Scientist: How does a binder cover a helical surface where hydrophobic side chains lie among charged ones, shielding the first from water without stranding the second? The target is an ECF-subfamily RNA polymerase sigma-70 factor from Hydrotalea.

Target sequence: MANDAHILNCNIAELQYQIASYEDEVAYKKLFYCVFPSLQNHAFAILHSRQLAEEVVSDVLIEVWKKRATLMEIENLKLYLFVSVRNGALKKLQQEKKTNKNASIQDLQIELISDYLQPDETIQLSETSRQINEAVQQLPPQCKLIYKLAKEDRLKYRDIASLLQISVKTIDNQLAIALKKLAEKLSLPRKQKK

Starting minibinder, 94 residues: MSEEEIRRKIEEGKEIMYRLMEIYYERQGKSDKKPRSAFEKIKELIEEITYTKEELKLVLEVLKRAIDLLIIRFEEEDDGEVKELLEIYKKMLQ

Predicted starting complex, target first:
């Protein structure tokens, strides 16, 4: 929830232009802080390791700076960043398969700690938001991933389809499942039958 | 936020959601029952039960999620009505 506010408050296209046209380091720093939490969460969903997720995201953002002169050739920088992070995370996940699959349990504990700090202005909304977030965490993995990309990261349906290499119809079905489970999970009023 | 204001936002959001649902189902030709069934359950949630103030807050948040999931289907070159509904929704969120 709080991480999505950073993306929503950023004009990524304007930052892209400033970085590419003026090599503006301040604009690059703003882009970094605006997108890092969302990209890290996306990488974490694949890697289940906060440290590995941070490494992947940092590497992708370093490449954005290195390629700054041609950055305007990227038509949709937001989607490009998600694709790059997903590809980097999948590559790193394949490297980790040979070593130890049990490491992901430790990384889930680190994630819980990193999500501890929430802005104070969400105290009232955090009670209802917490109930909704708990319901989201209980969604099946693909369903939860698609829900977060659509709702929290505000990617368009066609961009999600391109990112995950699935049909728009599959996305529609998964979002319908997510919405139905949220309504069922949060049906406290339905327990008040006449 | 007062209970009256929450109820007013729920009514406004309800109208937005219903109209977006109608536009969406028209475009789908009624071929995809899962998305329609999910929105029908949210419609039932909104319409059927007398709620406490805390329950109204939760209903409003579920309604916002449903609208958010509908509007991402319409973000590109949409007709004027969808664009108008999105502007109304933005104002409702204020």
């Amino acid at each position: 929830m709080a991480n999505d506010a950073h993306i929503l408050n950023c004009n990524i296209a304007e930052l892209q232009y400033q970085i590419a046209s003026y090599e503006d380091e301040v604009a690059y720093k703003k882009l970094f802080y605006c997108v890092f939490p969302s990209l890290q969460n996306h990488a974490f969903a694949i890697l289940h390791s906060r440290q590995l997720a941070e490494e992947v995201v940092s590497d992708v953002l370093i490449e954005v700076w290195k390629k700054r002169a041609t950055l305007m050739e990227i038509e949709n920088l937001k989607l490009y960043l998600f694709v790059s992070v997903r590809n980097g995370a999948l590559k790193k996940l394949q490297q980790e398969k040979k070593t130890n699959k049990n490491a992901s349990i430790q990384d889930l504990q680190i994630e819980l700690i990193s999500d501890y700090l929430q802005p104070d202005e969400t105290i009232q909304l955090s009670e209802t938001s917490r109930q909704i977030n708990e319901a989201v965490q209980q969604l099946p993995p693909q369903c939860k991933l698609i829900y977060k990309l659509a709702k929290e990261d505000r990617l368009k349906y066609r961009d999600i389809a391109s990112l995950l290499q699935i049909s728009v119809k599959t996305i529609d079905n998964q979002l319908a499942i997510a919405l139905k489970k949220l309504a069922e999970k949060l049906s406290l009023p339905r327990k008040q039958k006449k | 936020m007062s209970e009256e204001e929450i109820r007013r936002k729920i009514e406004e959001g309800k109208e937005i959601m219903y109209r977006l649902m109608e536009i969406y189902y028209e475009r789908q030709g009624k071929s995809d029952k899962k998305p329609r069934s999910a929105f029908e359950k949210i419609k039932e949630l909104i319409e059927e039960i007398t709620y406490t103030k805390e329950e109204l807050k939760l209903v409003l948040e579920v309604l916002k999620r449903a609208i958010d999931l509908l509007i991402i289907r319409f973000e590109e070159e949409d007709d004027g009505e969808v664009k108008e509904l999105l502007e109304i929704y933005k104002k409702m969120l204020q």

Colleague: Each round compares a variant with the best design so far, the reference. All structures and binding effects here are computed, and would need confirming by experiment.

Scientist: Is the binder likely to gain or lose affinity with p.Ser37Glu/p.Leu69Phe?

Colleague: Likely to gain, by a large predicted margin, making this the reference. In helix 2, Ser37 has no steady contact, whereas Glu37 forms a salt bridge with target Lys180. In helix 3, Phe69 keeps leucine's contacts with target Leu175 and Leu179 and trades Tyr147 for Tyr157 and Asp172. Charge pairing and broader packing could both help, but their effects aren't separated.

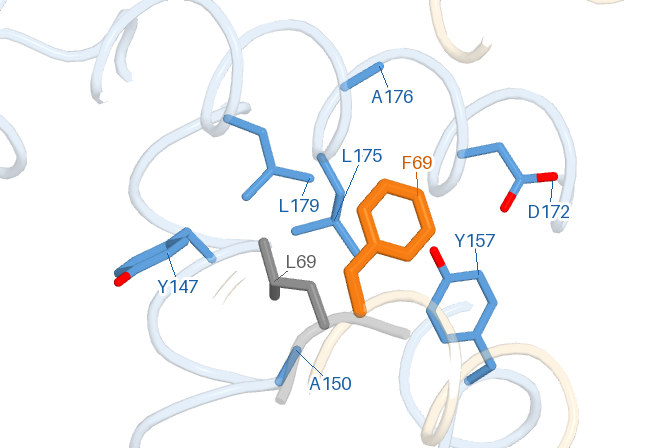
The p.Leu69Phe change, old side chain gray and new orange, with target residues including Tyr157, Leu175 and Leu179 in blue. Throughout, dashed lines are the polar contacts of just the one model drawn; the text goes by what most predictions agree on, which may be fewer bonds.

Scientist: I'm thinking about p.Arg65Ile. Worth it?

Colleague: Probably, yes. A gain is predicted, and the change carries forward. Arg65, in helix 3, hydrogen-bonds to target Tyr147 but sits near the target's positive Lys151. Isoleucine keeps contact with target Ile132 and rests against Lys151 and Leu182, plausibly replacing repulsion with hydrophobic packing.

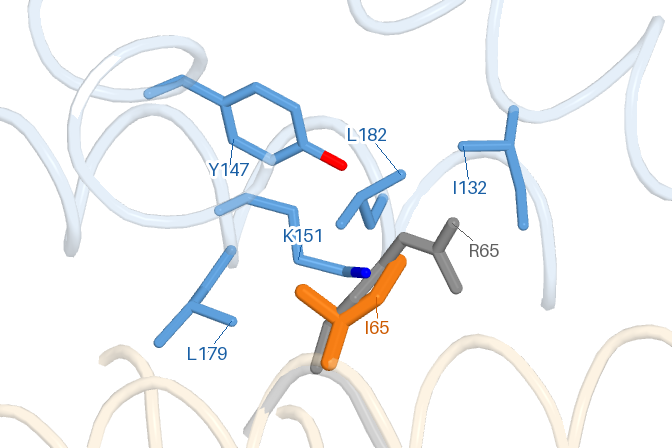
The p.Arg65Ile change beside target Ile132, Lys151 and Leu182.

Scientist: Is binding worse or better with p.Ile72Gln?

Colleague: Better, as modelled, so this becomes the reference. Ile72, late in helix 3, lies against target Arg154 and Tyr157. Glutamine retains the tyrosine contact and hydrogen-bonds to the target backbone at Ala150 and Leu155. Its amide seems to satisfy polar groups that a hydrocarbon cannot.

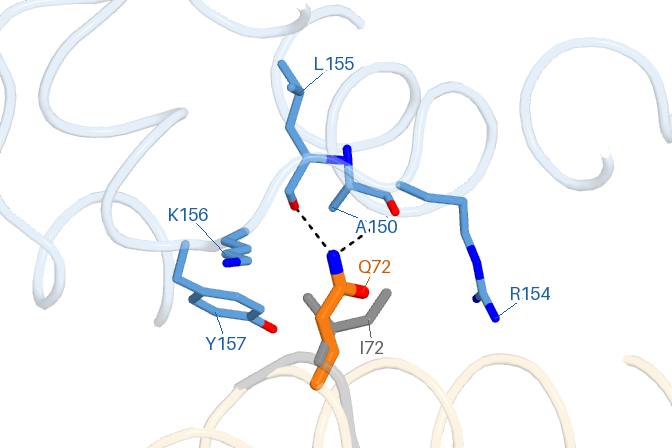
The p.Ile72Gln change with target Ala150, Leu155 and Tyr157.

Scientist: Compared with the reference, does p.Val62Ile improve binding?

Colleague: No, predicted binding is on a par, and valine stays. This helix 3 position switches from target Leu186 to Leu182, while binder Tyr51 and Val59 pick up the former. The extra carbon apparently just redistributes packing.

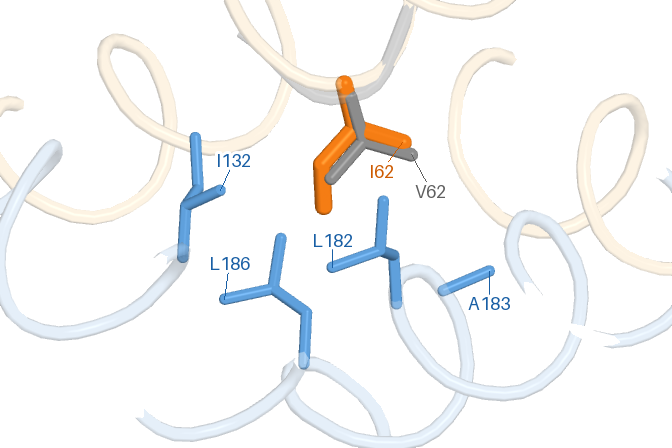
The p.Val62Ile change near target Leu182 and Leu186.

Scientist: Does p.Glu76Lys strengthen the binder's hold?

Colleague: No, computed binding gets much weaker, so glutamate stays. From the loop after helix 3, Glu76 packs against target Lys156 and forms a salt bridge with it. Lysine finds no steady partner, presumably because reversing the charge turns attraction into repulsion.

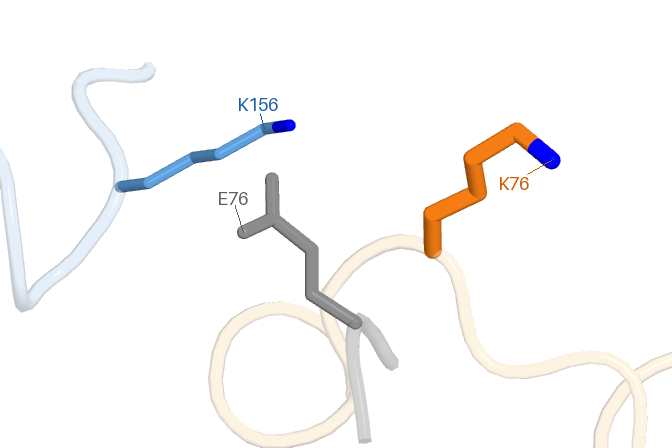
The p.Glu76Lys change and target Lys156.

Scientist: Is p.Arg73Leu likely to strengthen binding?

Colleague: No, it is predicted to weaken it greatly, and is dropped. Arg73, in helix 3, lies along target Tyr157 and Val168 and pairs with Asp172. Leucine keeps only the tyrosine contact. The binder also loses Tyr24's hydrogen bond to target Asp172 and Glu37's salt bridge, so the cost may extend beyond one charge pair.

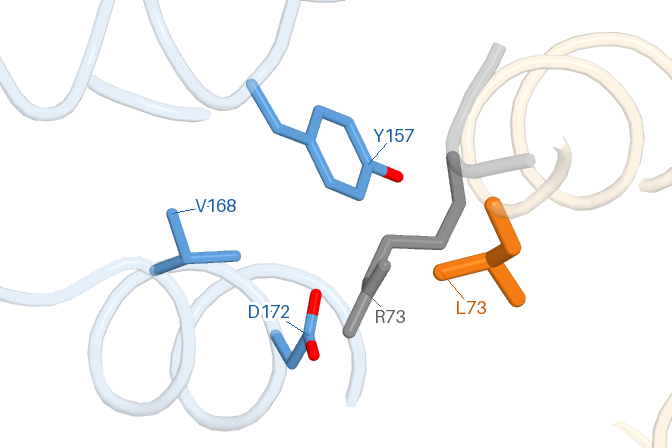
The p.Arg73Leu change facing target Tyr157, Val168 and Asp172.

Scientist: Would p.Ile65Phe gain or lose affinity?

Colleague: A large loss is expected, so isoleucine remains. In the current reference, Ile65 touches target Leu182; phenylalanine adds target Tyr147, Ala178 and Leu179. Meanwhile binder Phe69 loses that same tyrosine, and binder Glu61 leaves target Thr128. Despite its wider reach, the ring may crowd its neighbours.

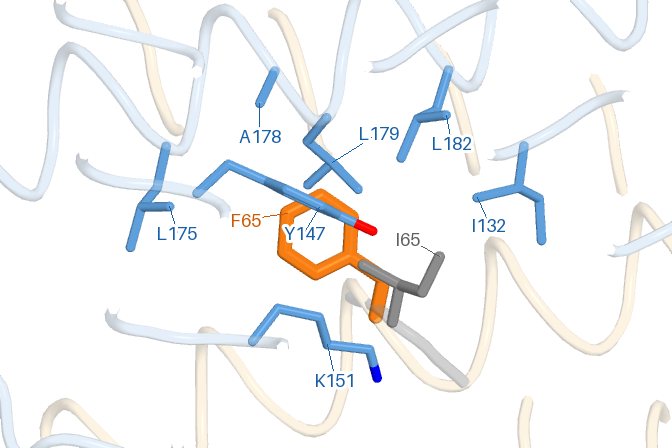
The p.Ile65Phe change among target Tyr147, Ala178, Leu179 and Leu182.

Scientist: What about p.Pro35Ser? Worth making?

Colleague: Not for binding; no difference is expected, and proline stays. In helix 2, Pro35 rests on target Ala176, while serine only grazes it and Asp172. Binder Tyr24's hydrogen bond disappears here too, suggesting that neither contact is essential.

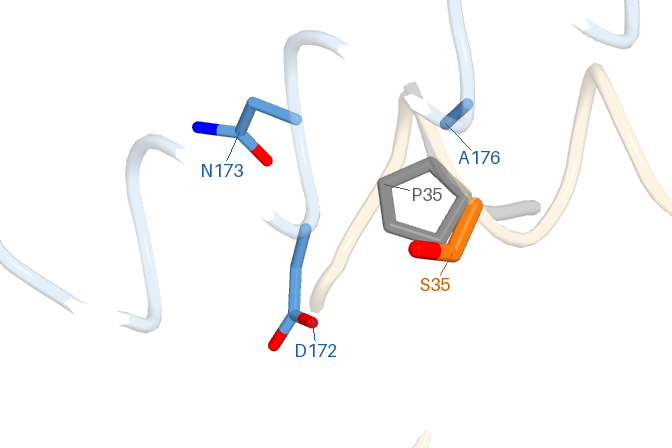
The p.Pro35Ser change near target Asp172 and Ala176.

Scientist: Is binding worse or better with p.Leu45Gly?

Colleague: Neither, by prediction, so the reference stands. Leu45, in helix 2, covers target Ala183 and Leu186; glycine merely brushes target Leu186 and Arg190. Binder Pro35 and Ala38 gain contacts, which might offset the missing side chain.

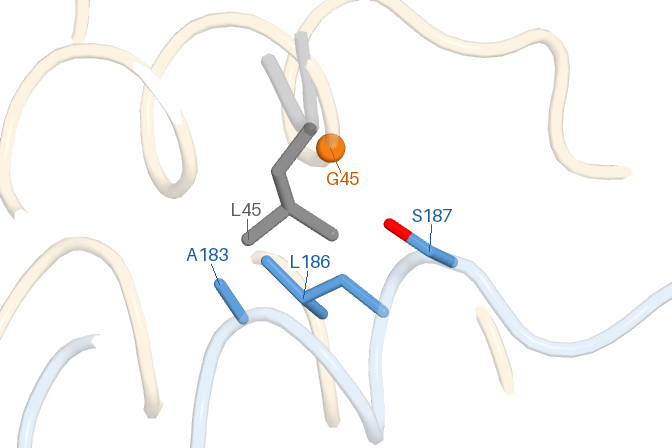
The p.Leu45Gly change beside target Ala183 and Leu186.

Scientist: Does the p.Ile65Met version improve on the reference?

Colleague: No, modelled binding declines sharply, and it is set aside. Methionine contacts target Ile132 instead of Leu182, and binder Leu45 and Leu58 both lose target Leu186. As with phenylalanine, being hydrophobic isn't enough; isoleucine's compact, branched shape may seat the helices better.

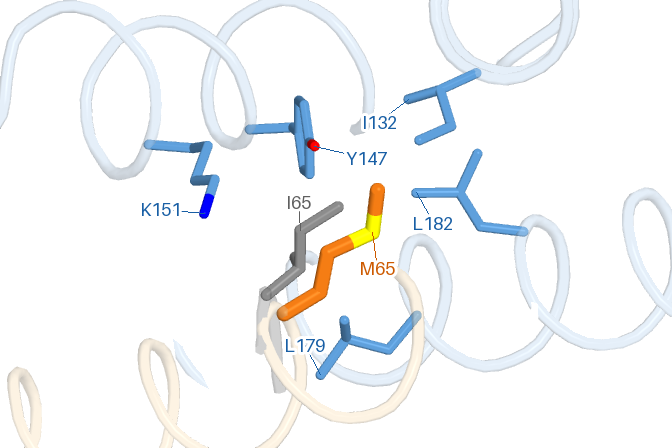
The p.Ile65Met change with target Ile132 and Leu182.

Scientist: Does p.Leu58Trp tighten the binder's grip?

Colleague: No, predicted binding stays roughly where it is, and leucine is kept. Leu58, in helix 3, meets target Thr128, Gln131, Ile132 and Leu186. Tryptophan gives up the threonine, adds target Leu182 and Lys185, and hydrogen-bonds to Leu182's backbone. The contacts don't explain why this brings no gain.

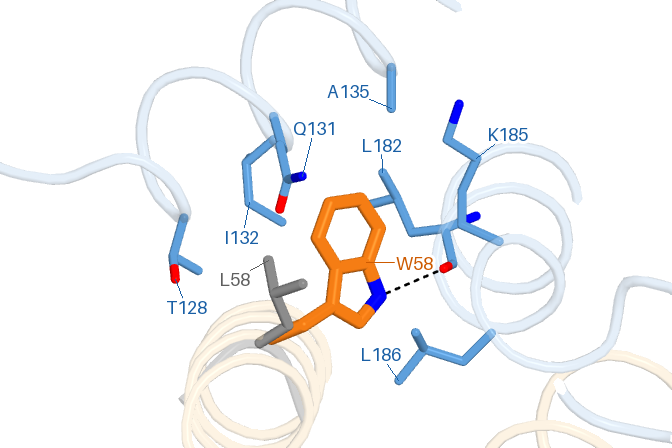
The p.Leu58Trp change among target Ile132, Leu182, Lys185 and Leu186.

Scientist: Is p.Pro35Ala/p.Arg73Lys likely to strengthen binding?

Colleague: No, a steep fall is predicted, and neither is kept. Alanine scarcely reaches proline's partner, target Ala176. Lys73 preserves the salt bridge to target Asp172 but loses arginine's packing, including against target Tyr157 and Val168. Binder Asp32 also loses its bridge to target Lys169 and approaches the like-charged Asp172. Since serine is tolerated at binder position 35, losing arginine is the likelier cause, though this round doesn't isolate it.

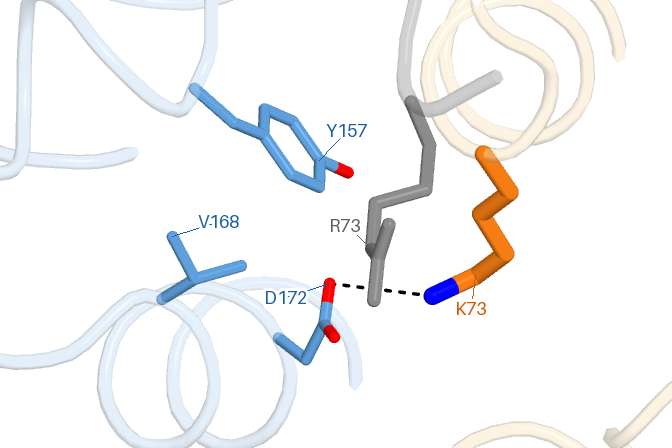
The p.Arg73Lys change facing target Tyr157, Val168 and Asp172.

Scientist: Should p.Lys34Gln gain or lose affinity?

Colleague: Likely neither; computed affinity holds, and lysine stays. Both side chains reach from helix 2 to target Asn173 and Ile177. Glutamine adds a hydrogen bond to target Lys180, perhaps worth little because water competes for such partners.

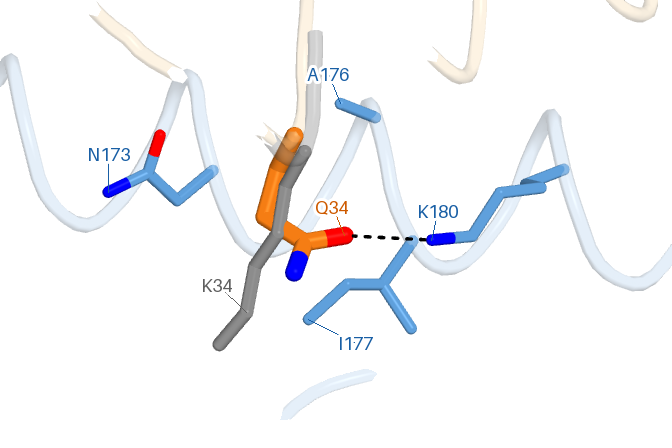
The p.Lys34Gln change near target Asn173, Ile177 and Lys180.

Scientist: Is p.Gln72Arg/p.Ile88Phe worthwhile?

Colleague: Not for binding; no shift is expected, so the reference stands. Arg72 keeps glutamine's backbone hydrogen bonds and adds one to target Arg154, but leaves target Tyr157 and approaches Arg154's positive charge. These effects may cancel. Binder position 88, in helix 4, has no steady target contact either way.

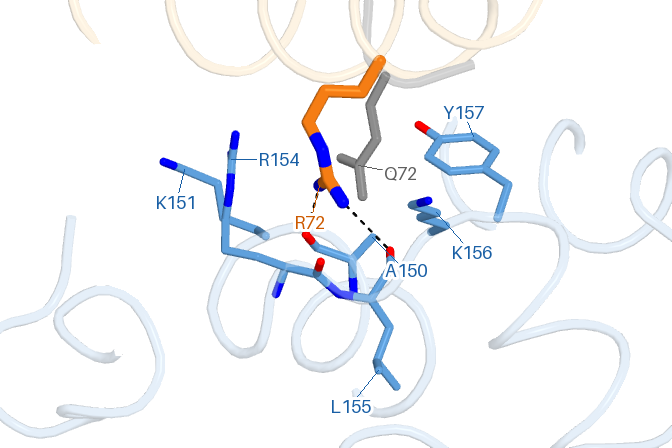
The p.Gln72Arg change beside target Ala150, Arg154 and Leu155.

Scientist: Worse or better with p.Phe69Ile?

Colleague: Neither, as modelled, and phenylalanine remains. Isoleucine keeps target Tyr147, Leu175 and Leu179, plus the backbone hydrogen bond to target Tyr157, but loses the ring's contacts with Ala150 and Lys151. Binder Ile65 gains packing nearby, possibly compensating. An aromatic ring appears optional here.

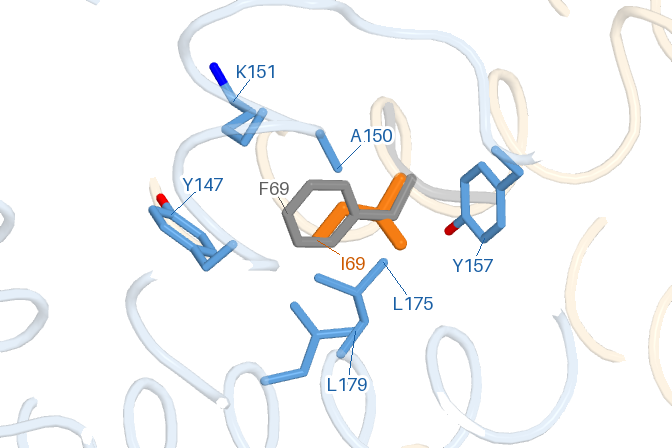
The p.Phe69Ile change among target Tyr147, Leu175 and Leu179.

Scientist: Against the reference, does p.Lys41Ala/p.Val62Lys improve binding?

Colleague: No, predicted binding is comparable, and neither carries forward. In helix 2, Ala41 keeps target Lys180 but loses Ala183 and Glu184. Lys62 leaves target Leu186 to lie against Leu182 and hydrogen-bond to its backbone. Lysine's hydrocarbon stem may stand in for valine.

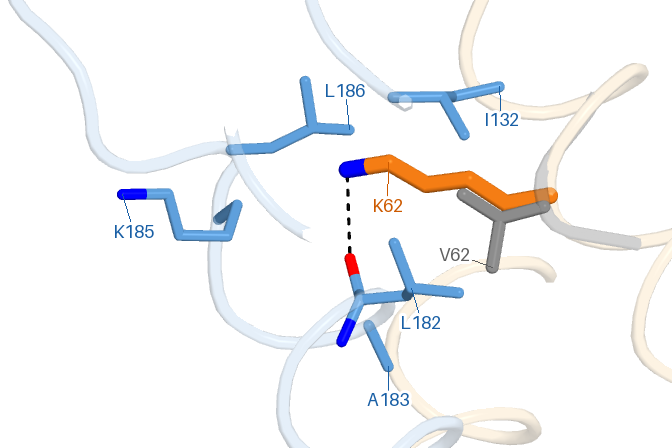
The p.Val62Lys change near target Leu182 and Leu186.

Scientist: Which design is best overall?

Colleague: The one carrying p.Ser37Glu/p.Arg65Ile/p.Leu69Phe/p.Ile72Gln. It is predicted to bind far better than the start, with a confidently modelled interface.

Its sequence: MSEEEIRRKIEEGKEIMYRLMEIYYERQGKSDKKPREAFEKIKELIEEITYTKEELKLVLEVLKIAIDFLIQRFEEEDDGEVKELLEIYKKMLQ

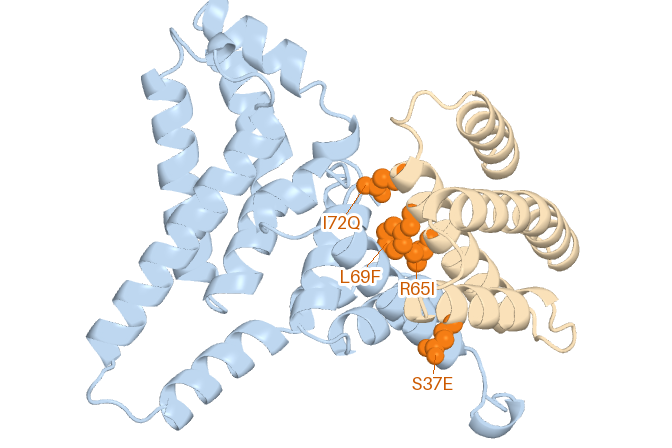
The whole final complex, target pale blue and binder pale orange, with side chains that differ from the start as orange spheres.

Scientist: What does this target want from a binder?

Colleague: The predictions favor a fitted hydrophobic centre with complementary polar edges. On the binder, that means compact isoleucine at 65 against target Leu182, and phenylalanine or isoleucine at 69 over target Leu175 and Leu179. Binder position 72 suits a hydrogen-bond donor that reaches the target backbone. Binder Arg73 supplies both packing and a partner for target Asp172, while binder Glu76 pairs with target Lys156. Binder Glu37 may help likewise at target Lys180.

Binder positions 34, 35, 41, 45, 58 and 62 tolerate the substitutions tried, without predicted gain. The predictions argue against long or bulky residues at 65, replacing arginine at 73, and positive charge at 76.